# A nanobody for archaeal SRP19, one round at a time

The target is the signal recognition particle 19 kDa protein (SRP19) from an archaeon, and the binder is a nanobody.

Target sequence: MRDHSKWVIWPEYLDARRSRKEGRRVPLNLAIPKPTIKEIIKSAKMLDLNPVYVEDKKYPKNWWASKGLVLVDKKASKEKILKMIAQKIRELRST

Starting nanobody sequence: QVQLQESGGGLEQPGGSLRLSCATSGVAVSRLTVGWYRQAPGKQRELVATFYPRGFTDYADFVEGRFTISRDNAKNTVYLQMNGLRPEDTAVYYCHAVLRLGGRDGVENYWGQGTQVTVSS

Computed backbone of the complex, before any changes:
């Protein structure tokens, strides 16, 4: 059964090194420089969003986990979920 | 069109074992990210295990090494071997598949109809 219950999360949505025109989707004060797929997955797991990694077609094996995207549950609006993930990554980096 | 069909659920005693099967059709299973989810009464669906197209696996922390996800490309099927069953594993288990299409947001998600696993206390 085909389903639309997941948001597509790209790392640039959270990236403090990018402008909004360049793809950032969260306020700069919540953004993180150079967010990784690993950090997004770990944060989404802690938020019970059931993350699933999807490889970048150009680089099908992403050894450093910086390429590709993450699918997460639609438990809230995409913007709210992006902010929650960004905040969680900031918390993880501060420990 | 991708279709998923689960089987293998049932009633078990604590410490017992079950093997769930997710038969896939419409596309080679090697192109899919296949996951098992579970949903207990009154709870949200939660991810149990994932098998990625290139053979990597990931497990939820609560699995604690008791379950193993595997893929048989010849049978176009993904399995969840469940050992050391506990009453809290009682849930409907769903197969989930992700198909990567082209483009930036080209992904499709598919669900099976579920198979009940019950572990008596």

Every structure, contact and gain or loss in binding described here is computed, not measured in a laboratory. Residues are numbered sequentially along each chain.

1. Round one makes two replacements in the nanobody's CDR3 loop, D105R and N109E. In the starting design, D105 hydrogen-bonds to the target's W10, while N109 pairs backbone to backbone with the target's D3 and packs against D3 and K6. The double replacement is expected to enhance affinity, and both changes enter the baseline. R105 finds no lasting partner, but E109 packs along H4, S5 and K6 and hydrogen-bonds to S5 and to the backbone of S5 and K6. The likely reason is reach: glutamate's longer, charged side chain meets more of this polar stretch.

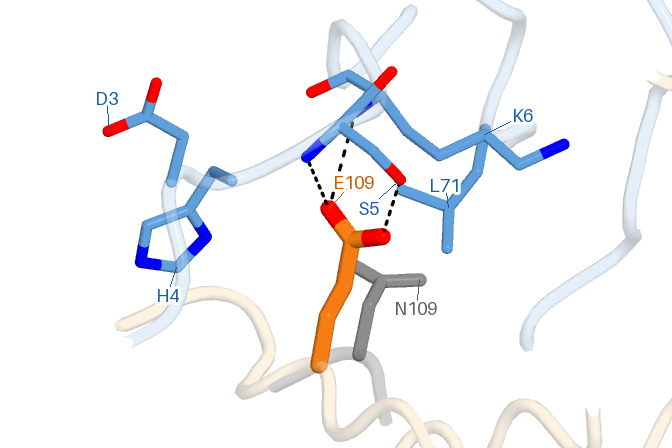
Close-up of N109E, with the old side chain in gray, the new one in orange and the target's D3, H4, S5, K6 and L71 in blue. Dashes in these pictures mark polar contacts in a single prediction; some don't hold up in repeat predictions, and the text doesn't count them.

2. This round pairs Y52N in CDR2 with V107L in CDR3. Y52 packs on the target's Y53 and its side chain hydrogen-bonds to that residue's backbone; V107 sits against V54 and L71, two greasy strand residues. The pair comes out far behind in the prediction, and the baseline stands. N52 only grazes Y53 and E55, while L107 still packs, now on L69 and L71. The small, polar asparagine probably cannot replace the tyrosine's broad ring, though the two changes were not separated.

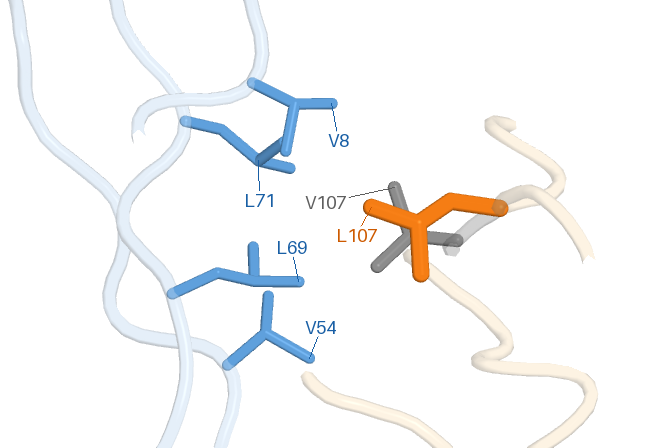
Close-up of V107L beside the target's V8, V54, L69 and L71.

3. Three replacements come together here: Y52V and P53D in CDR2, and Y110L in CDR3. Y52 has the same Y53 contacts as before, P53 touches nothing steadily, and Y110 just brushes the target's R2. The triple variant is a much poorer predicted binder and is dropped. V52 packs on Y53 and E55 but cannot make a side-chain hydrogen bond, and L110 does no more than Y110 did. D53 lands close to E55, so repulsion between two acids may add to the loss.

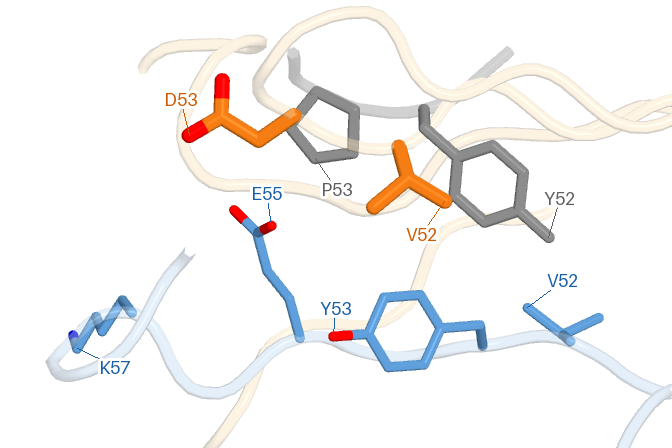
Close-up of Y52V and P53D near the target's V52, Y53, E55 and K57.

4. Next come Y52F in CDR2 and R104H in CDR3. Phenylalanine keeps the ring of Y52 but drops the hydroxyl, and with it the means to hydrogen-bond to Y53's backbone. R104 has no lasting contact to lose. The variant is expected to be a far weaker binder, so the baseline is unchanged. The model does not settle on a trustworthy placement, so new contacts cannot be read. The missing hydroxyl is a plausible contributor, but the histidine may matter too.

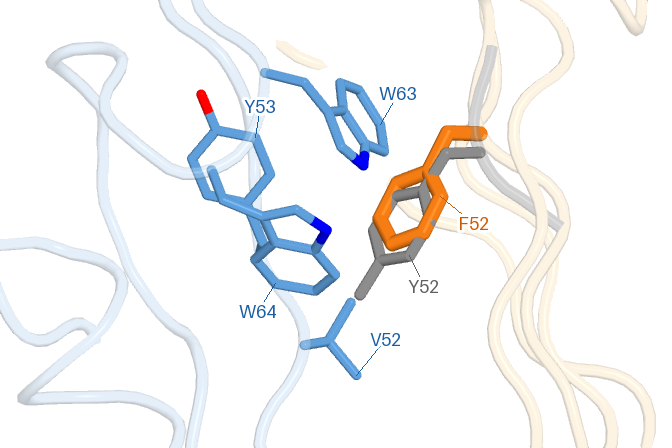
Close-up of Y52F near the target's V52, Y53, W63 and W64.

5. Round five alters D58Y in CDR2 and R100Y and R105L in CDR3. D58 forms a salt bridge with the target's K45, on a helix. R100 packs on V54 and L69 and forms another salt bridge with D56, while R105 has no steady partner. Affinity is expected to fall steeply, and none of the three is kept. The complex is not placed reliably, so its contacts say little. One reasonable inference is that two charge pairs are given up at once, since tyrosine is neutral.

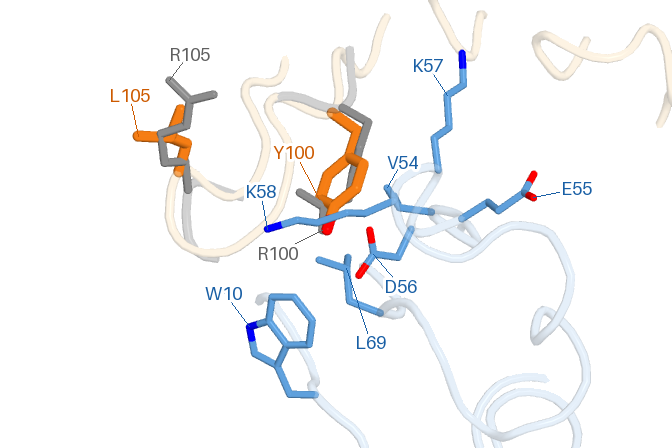
Close-up of R100Y and R105L near the target's W10, V54, E55, D56, K57, K58 and L69.

6. Two CDR3 positions change: R100L and E109N, the second restoring the starting residue. R100 combines packing on V54 and L69 with its salt bridge to D56, and E109 holds the H4 to K6 stretch. The result is a much poorer predicted binder, and the baseline stays put. Again no dependable arrangement emerges. Leucine could suit the greasy neighbors but has no charge to offer D56, which may explain part of the drop; the share owed to N109 is unknown.

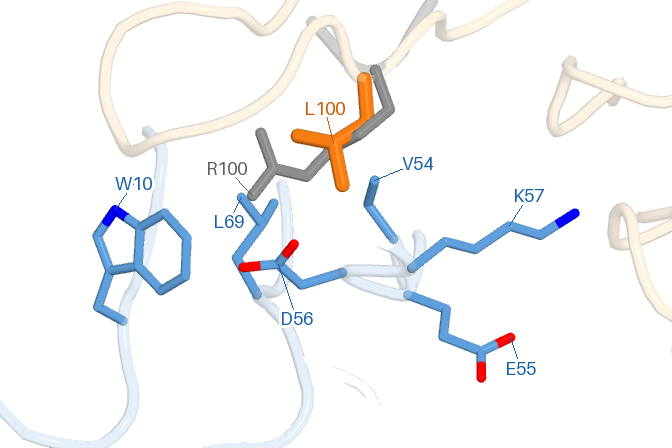
Close-up of R100L near the target's W10, V54, E55, D56, K57 and L69.

7. The replacements are G103Q and E109N, both in CDR3. G103 makes only glancing contact with the target's K58, whereas E109 packs on H4, S5 and K6 and hydrogen-bonds there. This pair falls far behind in the prediction and is not carried forward. The modelled complex is too uncertain to show what the new side chains touch. Asparagine is shorter than glutamate and uncharged, so weaker engagement of that stretch is a fair guess, with the effect of Q103 left open.

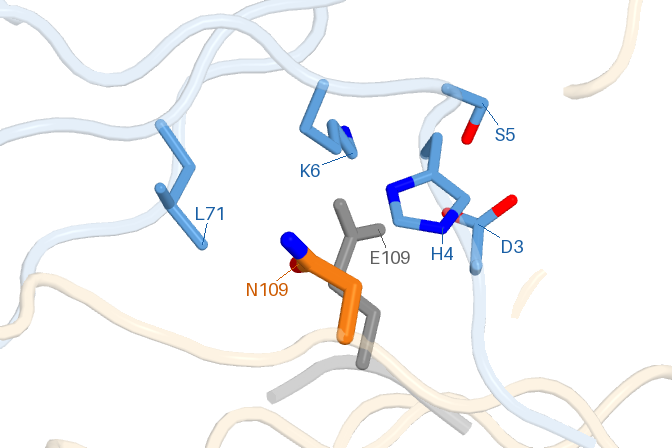
Close-up of E109N near the target's D3, H4, S5, K6 and L71.

8. R104S and E109Q are tried together in CDR3. R104 has no firm contact, and E109 has the contacts just described. Glutamine is nearly the same size as glutamate but carries no charge. The variant is expected to bind much more weakly, and the baseline is retained. Its pose cannot be trusted, so no replacement contacts can be named. Loss of the negative charge beside the basic K6 may be involved, but the serine was introduced at the same time.

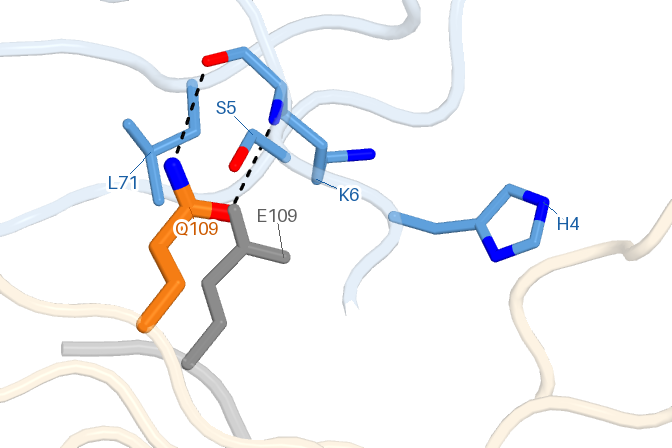
Close-up of E109Q near the target's H4, S5, K6 and L71.

9. Here D58Q in CDR2 joins R104D in CDR3. D58 is the acid paired with the target's K45; R104 still lacks a steady partner. The prediction puts this variant far behind, and neither change is adopted. Q58 hardly meets K45, D104 gains nothing lasting, and the framework residue Y37 stops packing on K6. A neutral glutamine cannot form the salt bridge that aspartate makes with a lysine, which is the simplest reading of the drop.

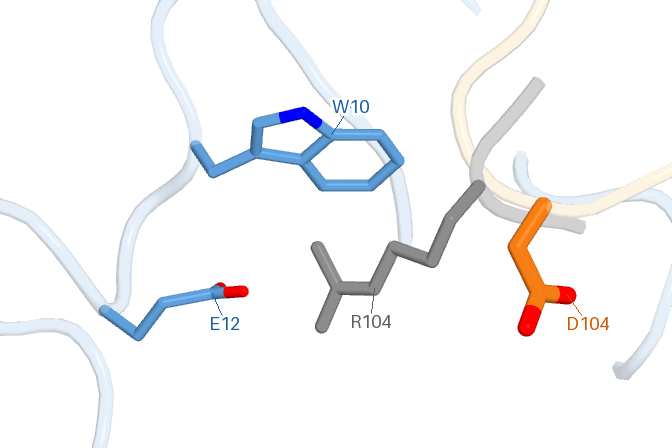
Close-up of R104D near the target's W10 and E12.

10. D58W in CDR2 and E108Y in CDR3 each swap an acid for a large aromatic residue. D58 brings its salt bridge with K45, while E108 has no steady contact at this stage. The double variant is a far poorer predicted binder, leaving the baseline as it was. No reliable pose is available for it. Tryptophan offers bulk but no negative charge to answer K45, so losing that pairing probably hurts, though E108Y could also contribute.

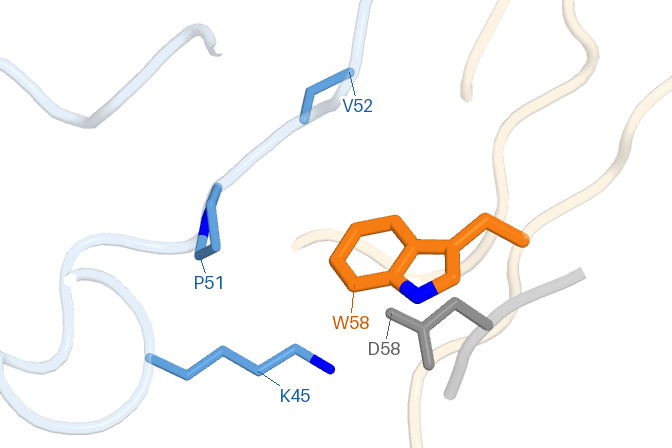
Close-up of D58W near the target's K45, P51 and V52.

11. This round combines R54G in CDR2 with G103D in CDR3. R54 forms a salt bridge with the target's E55, and G103 lightly touches K58. The variant comes out behind in the prediction, by a plain rather than a large margin, and is set aside. G54 scarcely reaches E55, and D103 touches K58 no more than the glycine did. R100 picks up a hydrogen bond to E55's backbone, but this seems not to make up for an arginine replaced by a residue with no side chain.

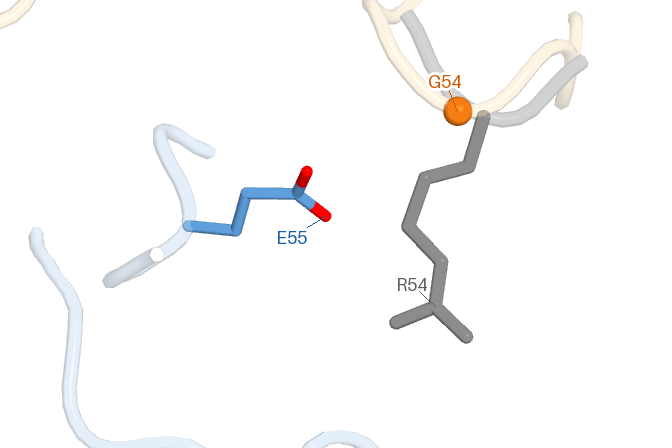
Close-up of R54G near the target's E55.

12. R100K and Y110W both fall in CDR3. R100 packs on V54 and L69 and pairs with D56; Y110 merely skims R2. Together they make a better predicted binder, and both join the baseline. K100 keeps the packing on V54 and L69 but not the steady salt bridge, while W110 now packs on M1 and R2. H96 also comes to rest on K6. The larger aromatic surface of tryptophan is a likely source of the gain, although the two changes are not isolated.

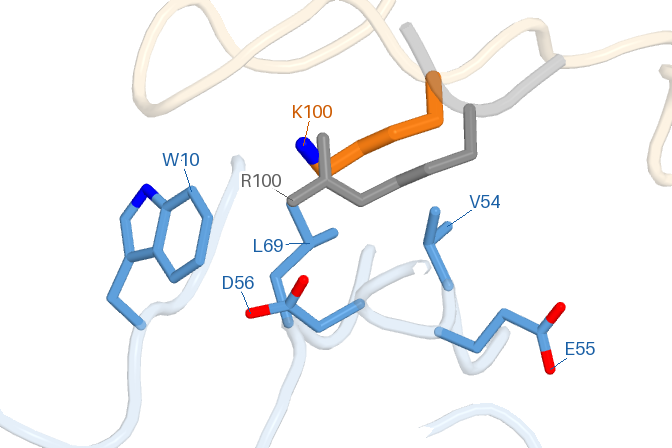
Close-up of R100K near the target's W10, V54, E55, D56 and L69.

13. Y52Q in CDR2 is paired with E109D in CDR3. Y52 has its familiar hold on Y53, and E109 now spans D3 to K6, with a backbone pairing to D3 as well. Affinity is expected to drop sharply, so the baseline is kept. Q52 still hydrogen-bonds to Y53's backbone and packs on Y53, but D109 barely meets H4. Aspartate has glutamate's charge on a shorter side chain, so lost reach at 109 is the likelier cause.

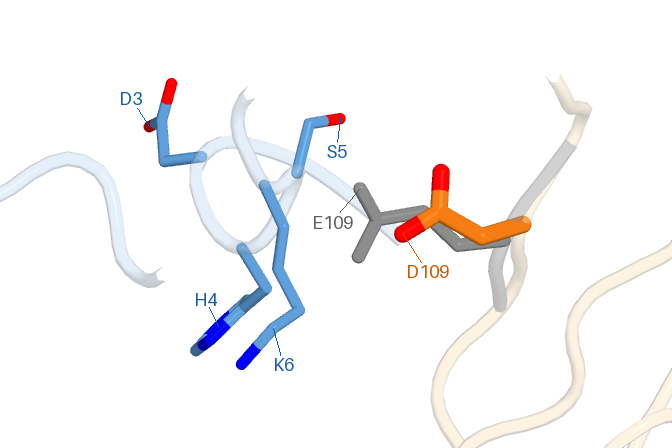
Close-up of E109D near the target's D3, H4, S5 and K6.

14. The changes are R54V in CDR2 and G106D in CDR3. R54 packs on E55 and forms a salt bridge with it, whereas G106 has no lasting contact. This is expected to be a much weaker binder, and it goes no further. V54 only brushes E55 and P60, and D106 finds no partner. F56 gains packing on W63, while H96 leaves K6. An uncharged valine cannot answer the acidic E55, which probably accounts for some of the loss.

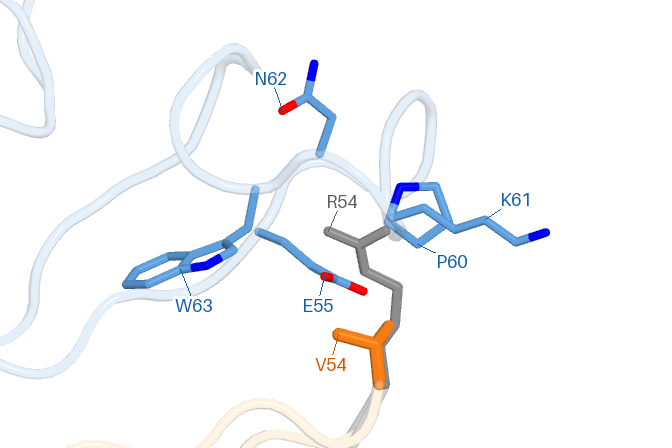
Close-up of R54V near the target's E55, P60, K61, N62 and W63.

15. Three positions change: F56P in CDR2, and E109F and W110N in CDR3. F56 lacks a steady contact here, E109 holds D3 through K6, and W110 packs on M1 and R2. The trio lands far behind in the prediction, and the baseline remains. P56 packs on W63, but F109 just touches S5 and K6, and N110 has no lasting contact. Greasy phenylalanine is a poor match for this polar stretch, a likely factor alongside the lost tryptophan.

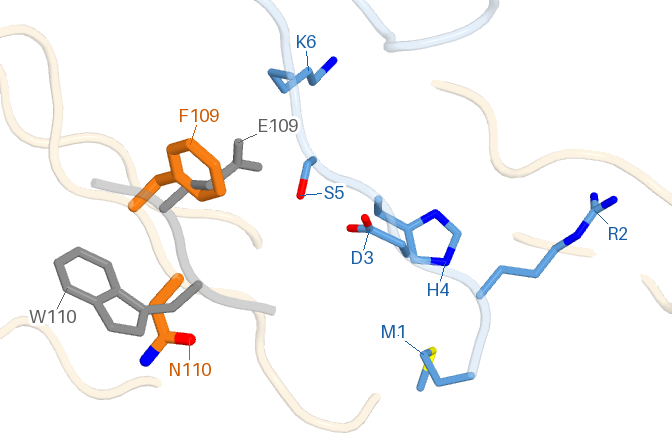
Close-up of E109F and W110N near the target's M1, R2, D3, H4, S5 and K6.

16. D58Q in CDR2 returns, this time with H96K in CDR3. D58 pairs with K45, and H96 packs on K6. The outcome is a far poorer predicted binder, and neither replacement is retained. The model gives no placement firm enough to describe. Two charge effects could plausibly combine: glutamine cannot pair with K45, and a lysine at 96 would bring a positive charge toward the already positive K6.

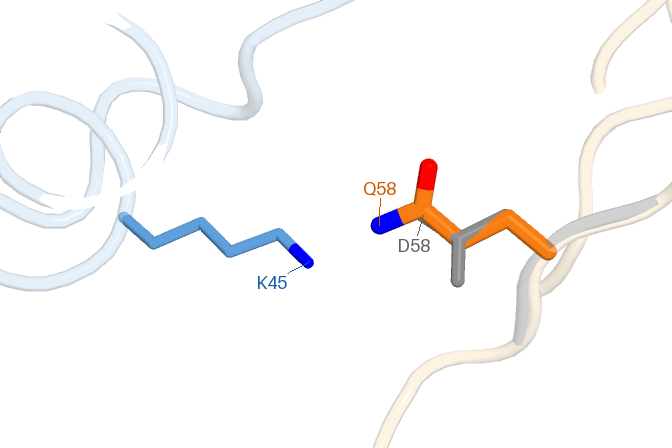
Close-up of D58Q, laid onto the earlier design's pose, near the target's K45.

17. This round brings T33V in CDR1 with G102L and E109K in CDR3. T33 lightly touches the target's V52 and Y53, G102 has no steady contact, and E109 reaches from D3 to K6. The variant is expected to enhance affinity, and all three changes are carried forward. V33 packs on V52, L102 grazes K57, and K109 keeps the backbone pairing with D3 while packing on D3, K6 and L71. H96 and W111 also gain hydrogen bonds to D3. Lysine's positive charge probably suits the acidic D3, though no single change can claim the credit.

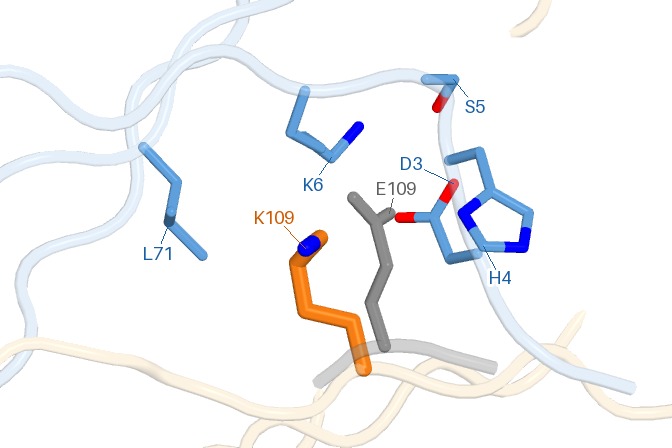
Close-up of E109K near the target's D3, H4, S5, K6 and L71.

18. R31E in CDR1 meets W110Y in CDR3, which restores the starting tyrosine. R31 lies near the target's K57, positive beside positive, and W110 packs on M1 and R2. The prediction shows essentially no change in affinity, so the baseline is kept. E31 makes no steady contact, and Y110 packs on R2 alone. K100 gains a salt bridge with D56, but Y37 loses its hydrogen bond to K6. These small gains and losses may simply offset one another.

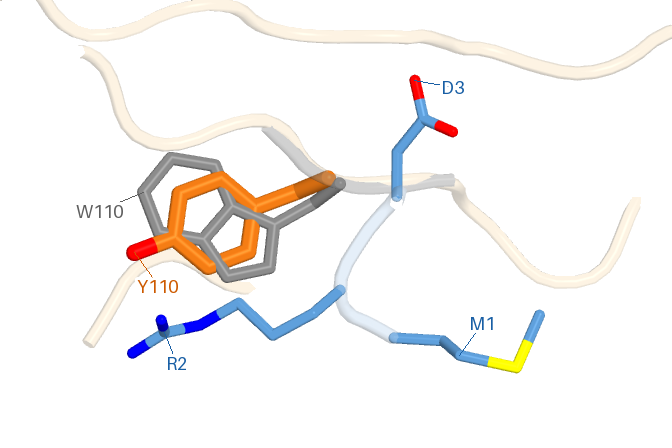
Close-up of W110Y near the target's M1, R2 and D3.

19. Y52T in CDR2 is combined with R105E and V107L in CDR3. Y52 grips Y53, R105 now packs on W10 and forms a salt bridge with E12, and V107 packs on L69. Predicted affinity is about level with the baseline, which is not replaced. T52 hydrogen-bonds to E55 and packs on it, E105 has no steady partner, and L107 packs on V8 and L69. New contacts at 52 and 107 may offset the lost charge pair, since an acid at 105 cannot pair with E12.

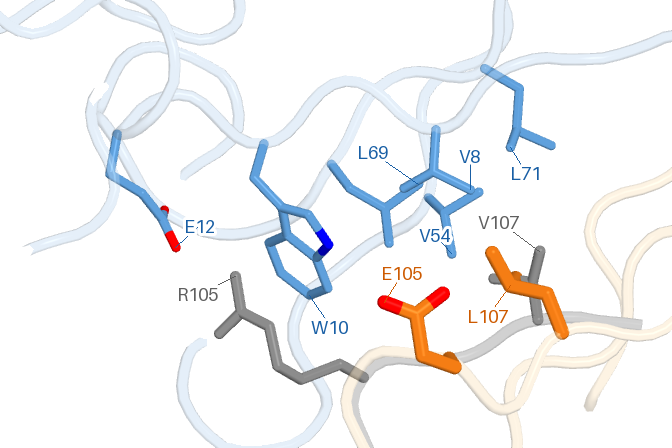
Close-up of V107L and R105E near the target's V8, W10, E12, V54, L69 and L71.

The best design overall is the baseline set in round 17. It differs from the start by T33V, R100K, G102L, D105R, N109K and Y110W, and it is predicted to bind far better.

Best design sequence: QVQLQESGGGLEQPGGSLRLSCATSGVAVSRLVVGWYRQAPGKQRELVATFYPRGFTDYADFVEGRFTISRDNAKNTVYLQMNGLRPEDTAVYYCHAVLKLLGRRGVEKWWGQGTQVTVSS

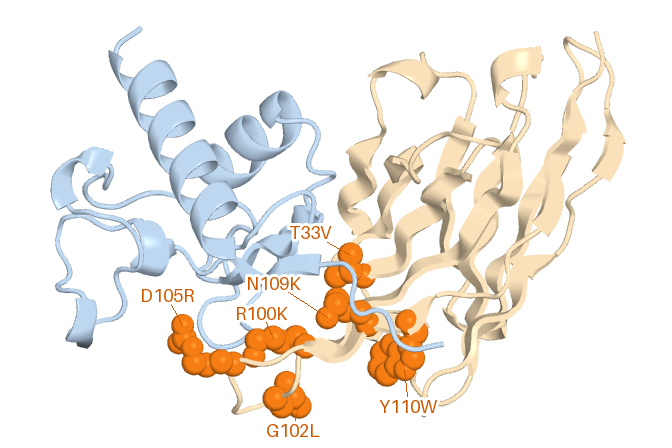
The whole final complex, with the target in pale blue, the nanobody in pale orange and the side chains that differ from the start as orange spheres.

What does this target want from a binder? The predictions favor matching charges around a greasy center. Position 58 wants an acid for K45: tyrosine, tryptophan and glutamine all fall far behind, though always with other changes. Position 54 favors arginine beside E55, with glycine and valine both losing. Position 100 favors a long, basic side chain that packs on V54 and L69 near D56; lysine and arginine serve, while leucine and tyrosine appear in much poorer variants.

At position 109, along D3 to K6, a long, charged side chain looks best. Glutamate and then lysine arrive with gains, while shorter or uncharged choices accompany large losses. At 110, an aromatic residue seems to suit M1 and R2, with tryptophan and tyrosine nearly level in one mixed comparison. At 52, tyrosine is the safest choice for Y53; threonine holds level in one combination, but asparagine, valine, phenylalanine and glutamine all sit in far weaker variants.

Some positions are less settled. Valine at 33 and 107 fits the greasy strand residues, and leucine at 107 may also be tolerated. Arginine at 105 pairs with E12, yet losing it alongside other changes costs little overall. The main things to avoid are neutral residues opposite K45 or E55, acids crowding E55, and short or greasy side chains at 109. Because most replacements were tested in groups, these are leanings to test one at a time, not rules.